User: The target is a nonstructural protein from Microviridae sp.

Target sequence: MKYVYSVFDKKAGVYCTPFVSHSDATATRDFRQAVNDPSTQVCKYASDFELFCLGAWDEDVGSLQPTASPVFVVNGMSLQEAS

Starting nanobody, numbered sequentially along the chain: QVQLQESGGGLVQAGGSLRLSCAAAGRTSGINAIGWFRQAPGKEREFVGTMELLRGFRYYADSVKGRFIISRDNAKNTVYLQMNSLKPEDTAVYYCAARVLDEDGDKEERYWGQGTQVTVSS

A model of the two together, with the target as the first chain:
Amino acid sequence: MKYVYSVFDKKAGVYCTPFVSHSDATATRDFRQAVNDPSTQVCKYASDFELFCLGAWDEDVGSLQPTASPVFVVNGMSLQEAS
Amino acid sequence: QVQLQESGGGLVQAGGSLRLSCAAAGRTSGINAIGWFRQAPGKEREFVGTMELLRGFRYYADSVKGRFIISRDNAKNTVYLQMNSLKPEDTAVYYCAARVLDEDGDKEERYWGQGTQVTVSS
Repeated sequence: MKYVYSVFDKKAGVYCTPFVSHSDATATRDFRQAVNDPSTQVCKYASDFELFCLGAWDEDVGSLQPTASPVFVVNGMSLQEAS
Repeated sequence: QVQLQESGGGLVQAGGSLRLSCAAAGRTSGINAIGWFRQAPGKEREFVGTMELLRGFRYYADSVKGRFIISRDNAKNTVYLQMNSLKPEDTAVYYCAARVLDEDGDKEERYWGQGTQVTVSS
């Protein structure tokens, strides 16, 4: 069982290309890495980016169960570490 | 690391109902999903339904939609399969299966119960 996530860009008003992860915790860990990577726009403008869960993915049966609407997980600024 | 025990199977007449239980023990904090599968004699094991435990989504095989309902008792680490409007073709051994994340959350393992017999007489 995995879950589908996307990062919402509040300035562009769009959801980035979605990705799968095992849980909110592992999706947040990946997002935290991007937020703290100086080569990314997510790092430069962390407060503009928010992590959302879009649904559940069951790879055993090929089932995608979308949420009624995207579910907020975390804002990028809250994950950014002081350098 | 996770042990699963099904219960609640038995003999029931067509049109009747049964509720199966799947009790989880051991490292239950890592369980992401609990699903139900069944196997009739001479057939392959087939998917019945699953509840994912992060948000409580449930989804079912077409053959049981509208008749079977998965629920959870949050206090008891127990998932139920409520089977209504039972038909002779629902006769099978029913298994629960858990998908469990490791401590790092990077790998998923699957655990199976021993099964419980459900027999639906016409």

Advisor: All structures and outcomes here are computed, not measured, with each effect coming from a comparison of predicted interfaces.

User: What does lysine in place of the nanobody's Arg99, in CDR3, do?

Advisor: Predicted binding is unchanged. Arg99 rests against the target's Met1 and forms salt bridges with its Asp58 and Asp60. Lysine, also long and positively charged, keeps these contacts, which probably explains the tie. The starting design remains the current lead.

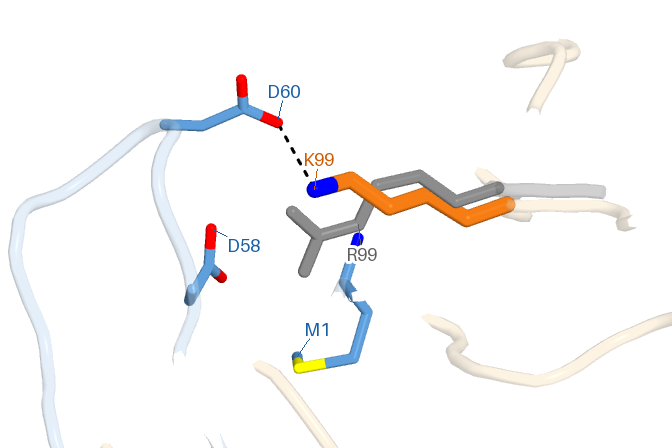
Lysine in place of Arg99 near the target's Met1, Asp58 and Asp60, with the old side chain gray, the new one orange and target residues blue. Here and below, any dashes link polar atoms that lie close in one sampled model; the text follows the consensus of the predictions, so the two can differ.

User: And histidine in place of Arg99?

Advisor: Predicted binding again holds level. Histidine is shorter and mostly uncharged, so it seems less suited to the target's aspartates, but its placement is too uncertain to assign contacts or explain the tie. Arg99 stays.

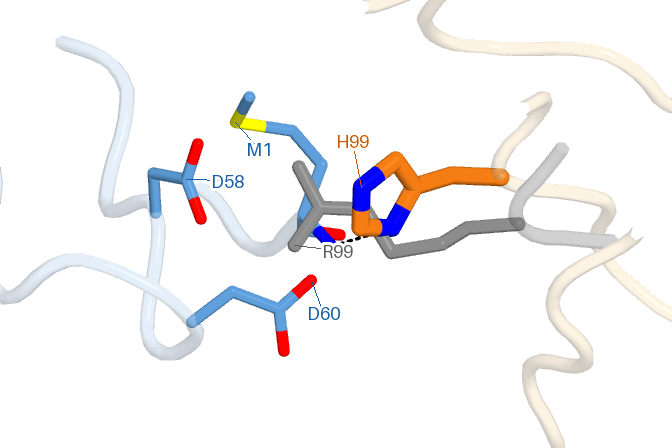
Histidine in place of Arg99, with the target's Met1, Asp58 and Asp60.

User: What about arginine in place of Asn32, in CDR1?

Advisor: This is a better predicted binder and becomes the current lead. Asn32 only grazes the target's Met1, Tyr3 and His22, and arginine just brushes Tyr3 and Ser23, so local contacts don't explain the gain. Elsewhere, the nanobody's Phe57 picks up the target's Ala56, Gln65 and Pro66, while its Ala33 and Tyr59 ease off Met1. The longer side chain may shift how the nanobody sits.

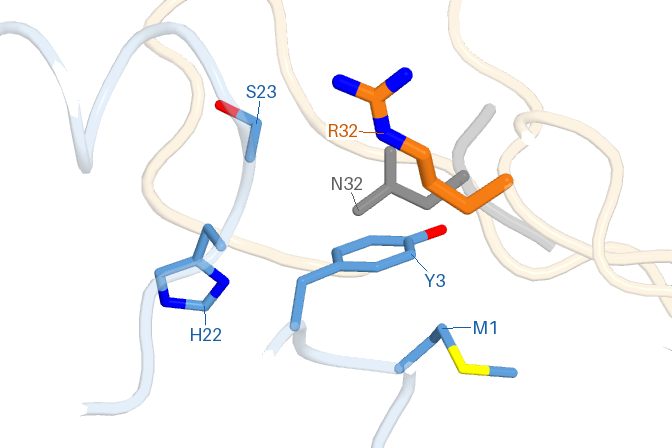
Arginine in place of Asn32, with the target's Met1, Tyr3, His22 and Ser23.

User: Suppose asparagine returns in place of Arg32, with leucine in place of Arg99?

Advisor: Predicted binding is sharply reduced, and the complex can no longer be modelled reliably. The first mutation undoes the previous gain, and the second removes the charge that pairs with the target's Asp58 and Asp60. Leucine probably suits that acidic patch poorly, though this round cannot divide the loss between the two. Both arginines stay.

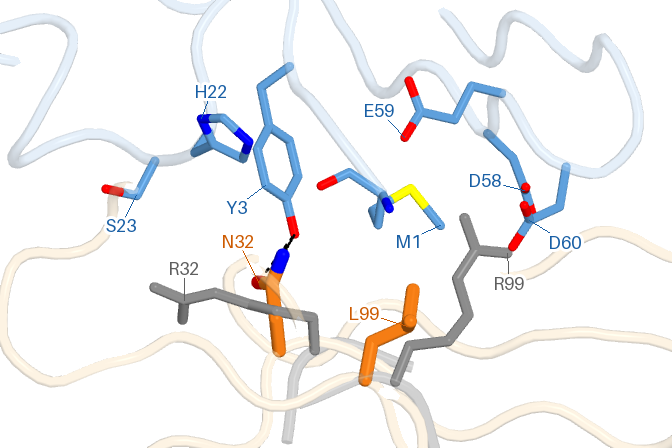
Asparagine in place of Arg32 and leucine in place of Arg99, with the target's Met1, Tyr3, His22, Ser23, Asp58, Glu59 and Asp60.

User: How does arginine in place of Leu54, in CDR2, fare?

Advisor: It makes no real difference to predicted binding. Leucine hardly reaches the target's Tyr3, whereas arginine forms a salt bridge with Asp24, on a target helix. The nanobody's Arg55 already pairs with that aspartate, so another positive charge may add little in this design. Leu54 stays.

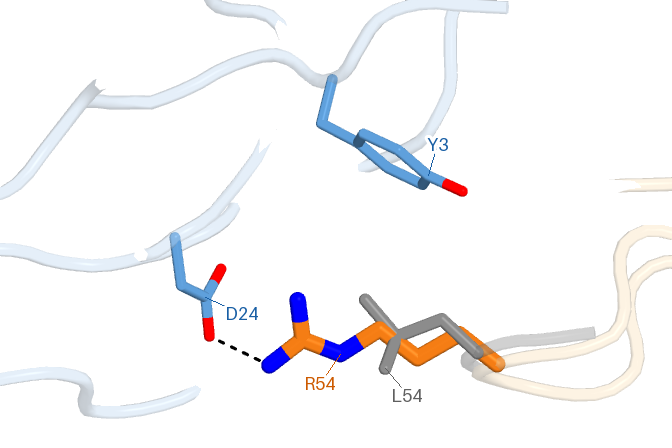
Arginine in place of Leu54, with the target's Tyr3 and Asp24.

User: What about methionine in place of Leu54 together with glutamate in place of Arg55?

Advisor: The result is a much poorer predicted binder, and the pair is dropped. Arg55 bridges to the target's Asp24 and lies against Cys53, while Leu54 makes only glancing contact with Tyr3. The variant has no dependable placement. A negative charge facing Asp24 is a plausible cause, but methionine's share is unknown.

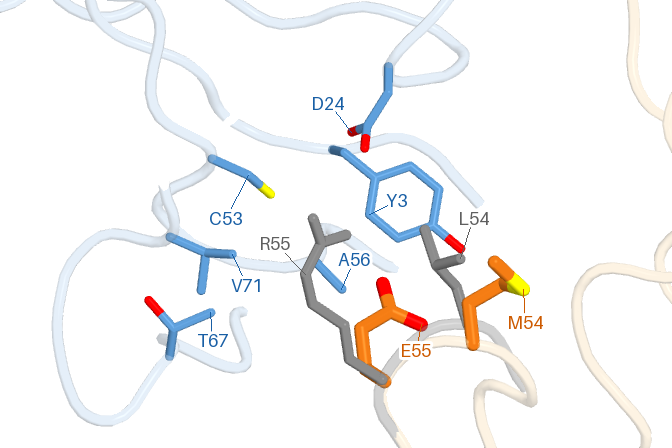
Methionine in place of Leu54 and glutamate in place of Arg55, laid onto the earlier design's pose, with the target's Tyr3, Asp24, Cys53, Ala56, Thr67 and Val71.

User: And glycine in place of Ala33, in CDR1?

Advisor: Predicted binding is reduced, so alanine stays. Its methyl group only skims the target's Met1, and with glycine the binding arrangement becomes uncertain. So light a contact hardly explains the loss. Glycine may instead loosen the backbone at the end of CDR1.

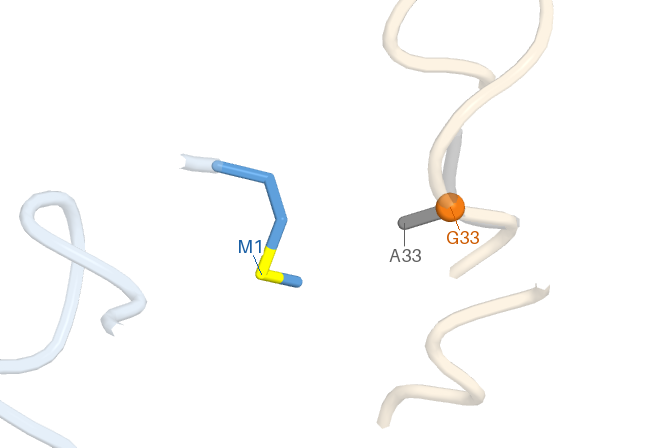
Glycine in place of Ala33, with the target's Met1.

User: What happens in CDR3 with glutamine in place of Glu108 and serine in place of Arg110?

Advisor: Predicted binding falls steeply, and neither mutation is kept. Glu108 lies against the target's Met1 and hydrogen bonds to its backbone, despite sitting near the like-charged Glu59. Arg110 forms a salt bridge with the target's Asp60. No trustworthy arrangement emerges for the variant. Glutamine can still hydrogen bond, whereas serine cannot replace a salt bridge, so losing Arg110 is the likelier cause, though it isn't tested alone.

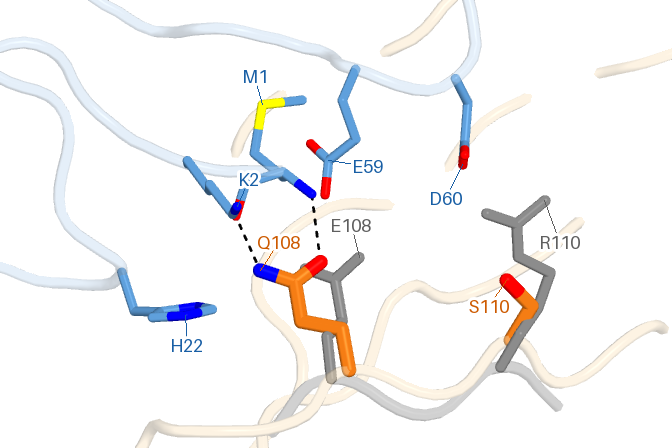
Glutamine in place of Glu108 and serine in place of Arg110, with the target's Met1, Lys2, His22, Glu59 and Asp60.

User: How about leucine in place of Phe57, in CDR2, with tyrosine in place of Leu101, in CDR3?

Advisor: Together they give a better predicted binder, which takes over as the current lead. Phe57 covers the target's Ala56, Gln65, Pro66 and Thr67, while the smaller leucine keeps only Thr67. Tyrosine rests on the target's His22, as Leu101 does, but offers it an aromatic ring. The nanobody's Arg32 also settles against Met1, and its Arg55 against Val71. The fit may be closer overall, but neither mutation can be credited separately.

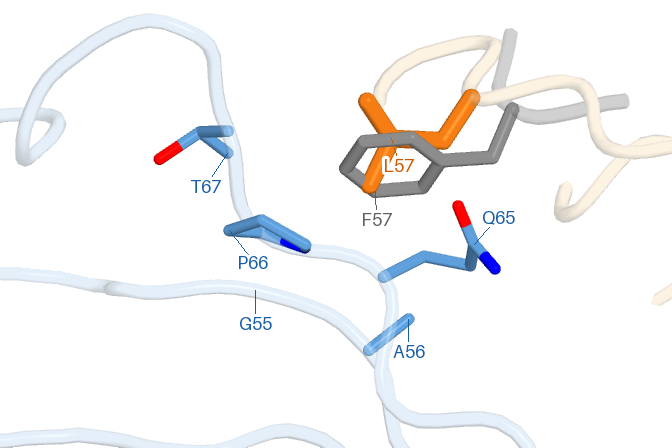
Leucine in place of Phe57, with the target's Gly55, Ala56, Gln65, Pro66 and Thr67.

User: And threonine in place of that Leu57?

Advisor: That is a poorer predicted binder. Leucine lies against the target's Thr67, whereas threonine only brushes Gln65, and the nanobody's Tyr59 loses contact with Ser63. A short, polar side chain seems to cover this surface less well than a larger hydrophobic one. Leu57 stays.

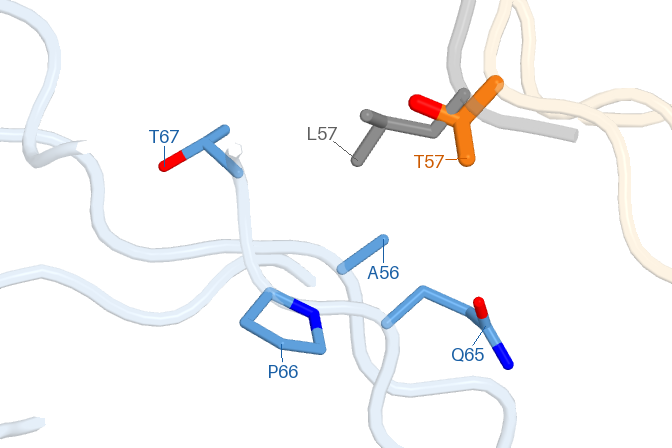
Threonine in place of Leu57, with the target's Ala56, Gln65, Pro66 and Thr67.

User: What does leucine in place of Glu52, in CDR2, do?

Advisor: It reduces predicted binding. Glutamate nestles against the target's Met1 and Tyr3 and hydrogen bonds to the tyrosine. Leucine keeps only the Met1 contact, and the nanobody's Arg32 and Tyr59 slip away from Met1 and Ser63 respectively. Tyr3 apparently wants a polar partner here, so Glu52 is retained.

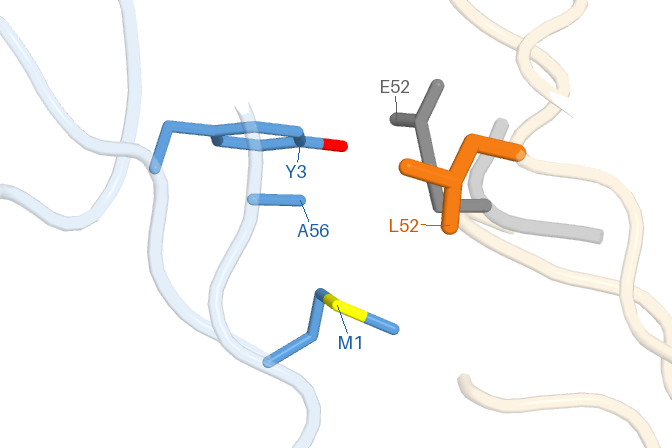
Leucine in place of Glu52, with the target's Met1, Tyr3 and Ala56.

User: What if leucine goes in place of both Tyr59, in CDR2, and Arg99?

Advisor: Predicted binding is greatly reduced, and the current lead stands. Tyr59 hydrogen bonds to the target's Asp58 and lies across Ser63 and Gln65. Arg99 touches Met1 and, in this design, bridges to Asp58, Glu59 and Asp60. The variant's position is unresolved, but leucines can supply neither the hydrogen bond nor the charge. Stripping the acidic patch of these partners probably explains the drop, with each mutation's share unknown.

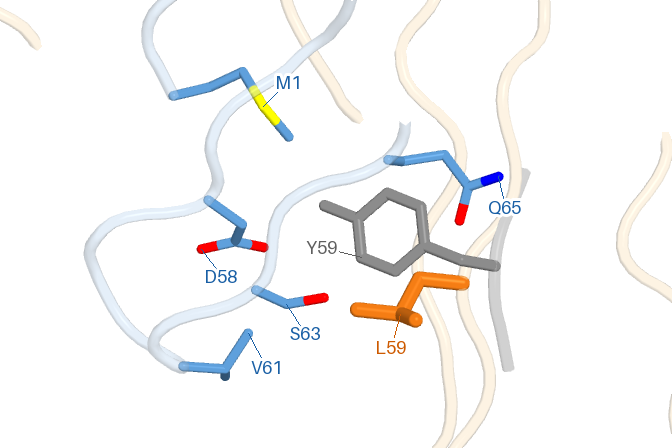
Leucine in place of Tyr59, with the target's Met1, Asp58, Val61, Ser63 and Gln65.

User: And leucine in place of Arg55?

Advisor: Predicted binding stays about the same. Arginine bridges to the target's Asp24 and touches Cys53 and Val71, whereas leucine settles against the target's Tyr3, Cys53, Gly55 and Thr67. The nanobody's Arg32 loses Met1, and its Leu57 loses Thr67. Hydrophobic contact seems to make up for the missing salt bridge, but Arg55 stays.

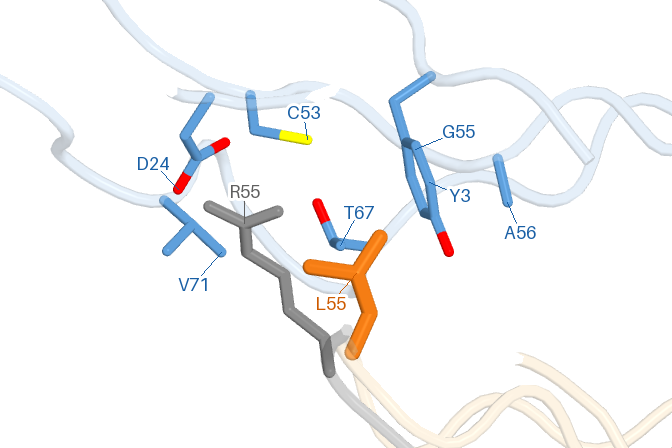
Leucine in place of Arg55, with the target's Tyr3, Asp24, Cys53, Gly55, Ala56, Thr67 and Val71.

User: What does arginine in place of Leu54 do in the current lead?

Advisor: Here predicted binding is improved, and the mutation is carried forward. Leucine's contact with the target's Tyr3 gives way to a salt bridge and close contact with Asp24. The nanobody's Ala33 regains Met1 and its Asp104 makes a backbone hydrogen bond to Ser23, while Glu108 loses its bond to Met1. The same bridge brings no gain in the earlier round, so the benefit seems to depend on the surrounding design, which now includes Leu57 and Tyr101.

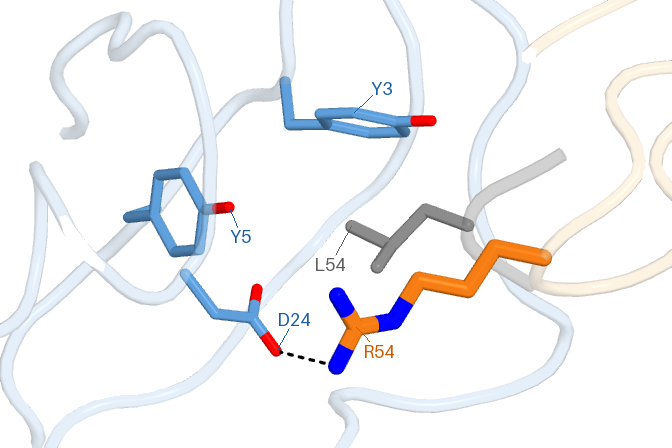
Arginine in place of Leu54, with the target's Tyr3, Tyr5 and Asp24.

User: What about phenylalanine in place of Arg55?

Advisor: This makes a better predicted binder and the new current lead. The ring gives up arginine's salt bridge to the target's Asp24, keeps Cys53 and Val71, and adds Tyr3 and Thr67. With the nanobody's Arg54 serving Asp24, position 55 is probably free to fill this largely hydrophobic patch. CDR3 adjusts too: Tyr101 rests on His22 and Glu108 regains the Met1 backbone, while hydrogen bonds from Tyr101, Asp104 and Gly105 to the target disappear.

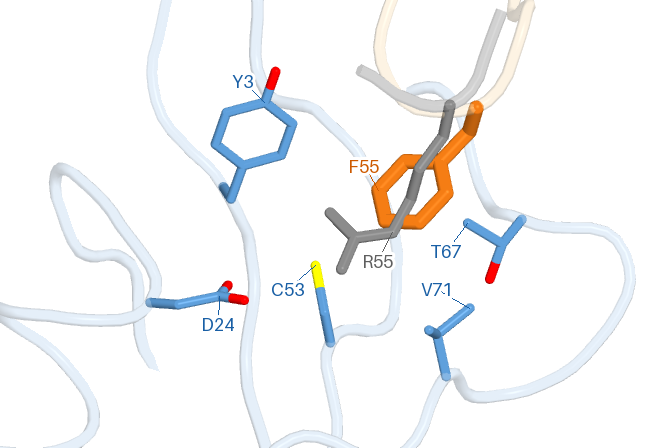
Phenylalanine in place of Arg55, with the target's Tyr3, Asp24, Cys53, Thr67 and Val71.

User: And glycine in place of Thr50, in CDR2?

Advisor: Predicted binding is unchanged, and Thr50 stays. Threonine scarcely meets the target's Met1, and glycine has no lasting contact. The nanobody's Glu52 gains Ala56 and its Leu57 gains Pro66 and Thr67, while Tyr101 leaves His22 and Glu108 loses its hydrogen bond. These shifts may cancel out.

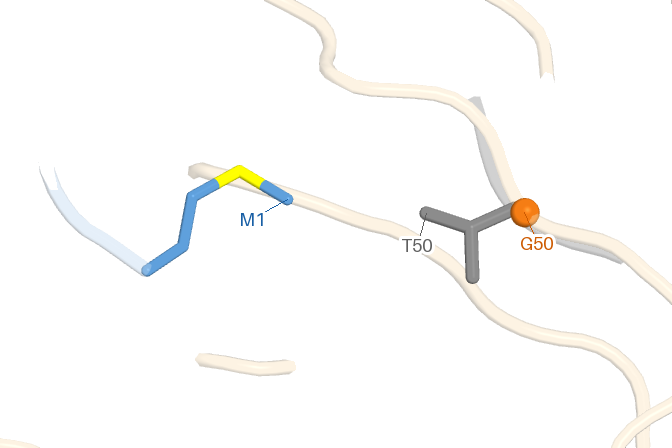
Glycine in place of Thr50, with the target's Met1.

User: How does methionine in place of Glu108 fare?

Advisor: It is neither a better nor a poorer predicted binder. Glutamate's hydrogen bond to the target's Met1 backbone goes, and methionine finds no stable contact. The nanobody's Tyr101 moves from His22 to take over that bond, and Asp104 bonds to Ser23, although Arg99 loses Met1 and Glu59. Glu108 thus looks replaceable, but the current lead keeps it.

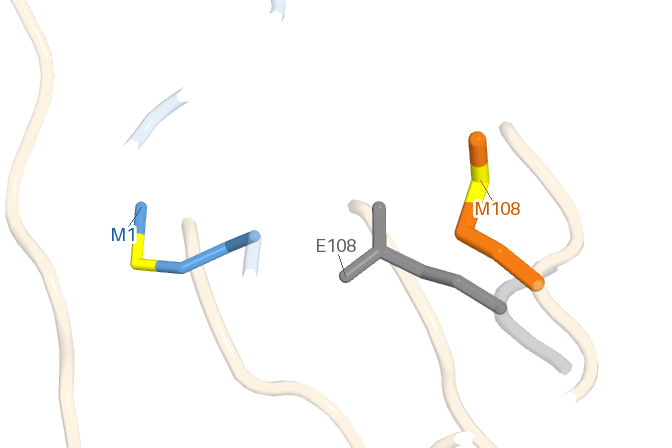
Methionine in place of Glu108, with the target's Met1.

User: Which design comes out best, and what does this target want?

Advisor: The best carries Arg32, Arg54, Phe55, Leu57 and Tyr101. It is a far better predicted binder than the start, with a confidently modelled interface.

Final sequence: QVQLQESGGGLVQAGGSLRLSCAAAGRTSGIRAIGWFRQAPGKEREFVGTMELRFGLRYYADSVKGRFIISRDNAKNTVYLQMNSLKPEDTAVYYCAARVYDEDGDKEERYWGQGTQVTVSS

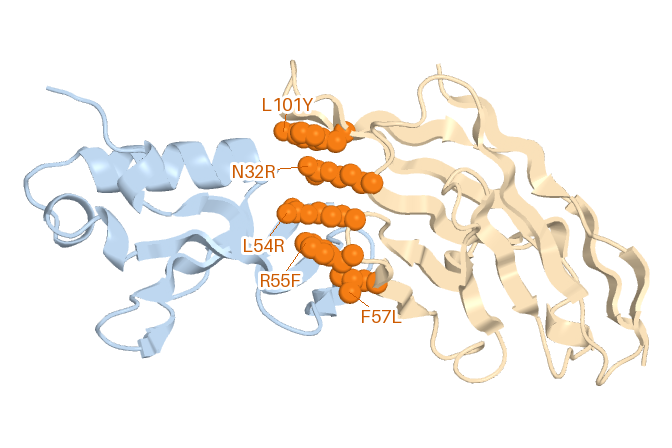
The final complex, with the target pale blue, the nanobody pale orange and side chains that differ from the start as orange spheres.

The predictions favor positive and polar partners for the target's acidic patch at Asp58, Glu59 and Asp60, supplied by the nanobody's Arg99, Arg110 and Tyr59. Lysine, and less explicably histidine, is tolerated at 99. Around the target's Met1, Tyr3 and His22, they favor Glu52 as a hydrogen bond partner for Tyr3, a retained Ala33, and Arg32, which in the final design bonds to the backbone of Met1 and His22.

They also favor dividing the work in CDR2, with arginine at 54 for the target's Asp24 and an aromatic ring at 55 for its Tyr3, Cys53, Thr67 and Val71. Leucine at 57 and tyrosine at 101 are favored as a pair, while positions 50 and 108 appear more forgiving.

They disfavor glycine at 33, leucine at 52 and threonine at 57. The largest predicted losses all come from paired mutations, so they warn less precisely against an acid at 55, leucine at 59 or 99, and serine at 110.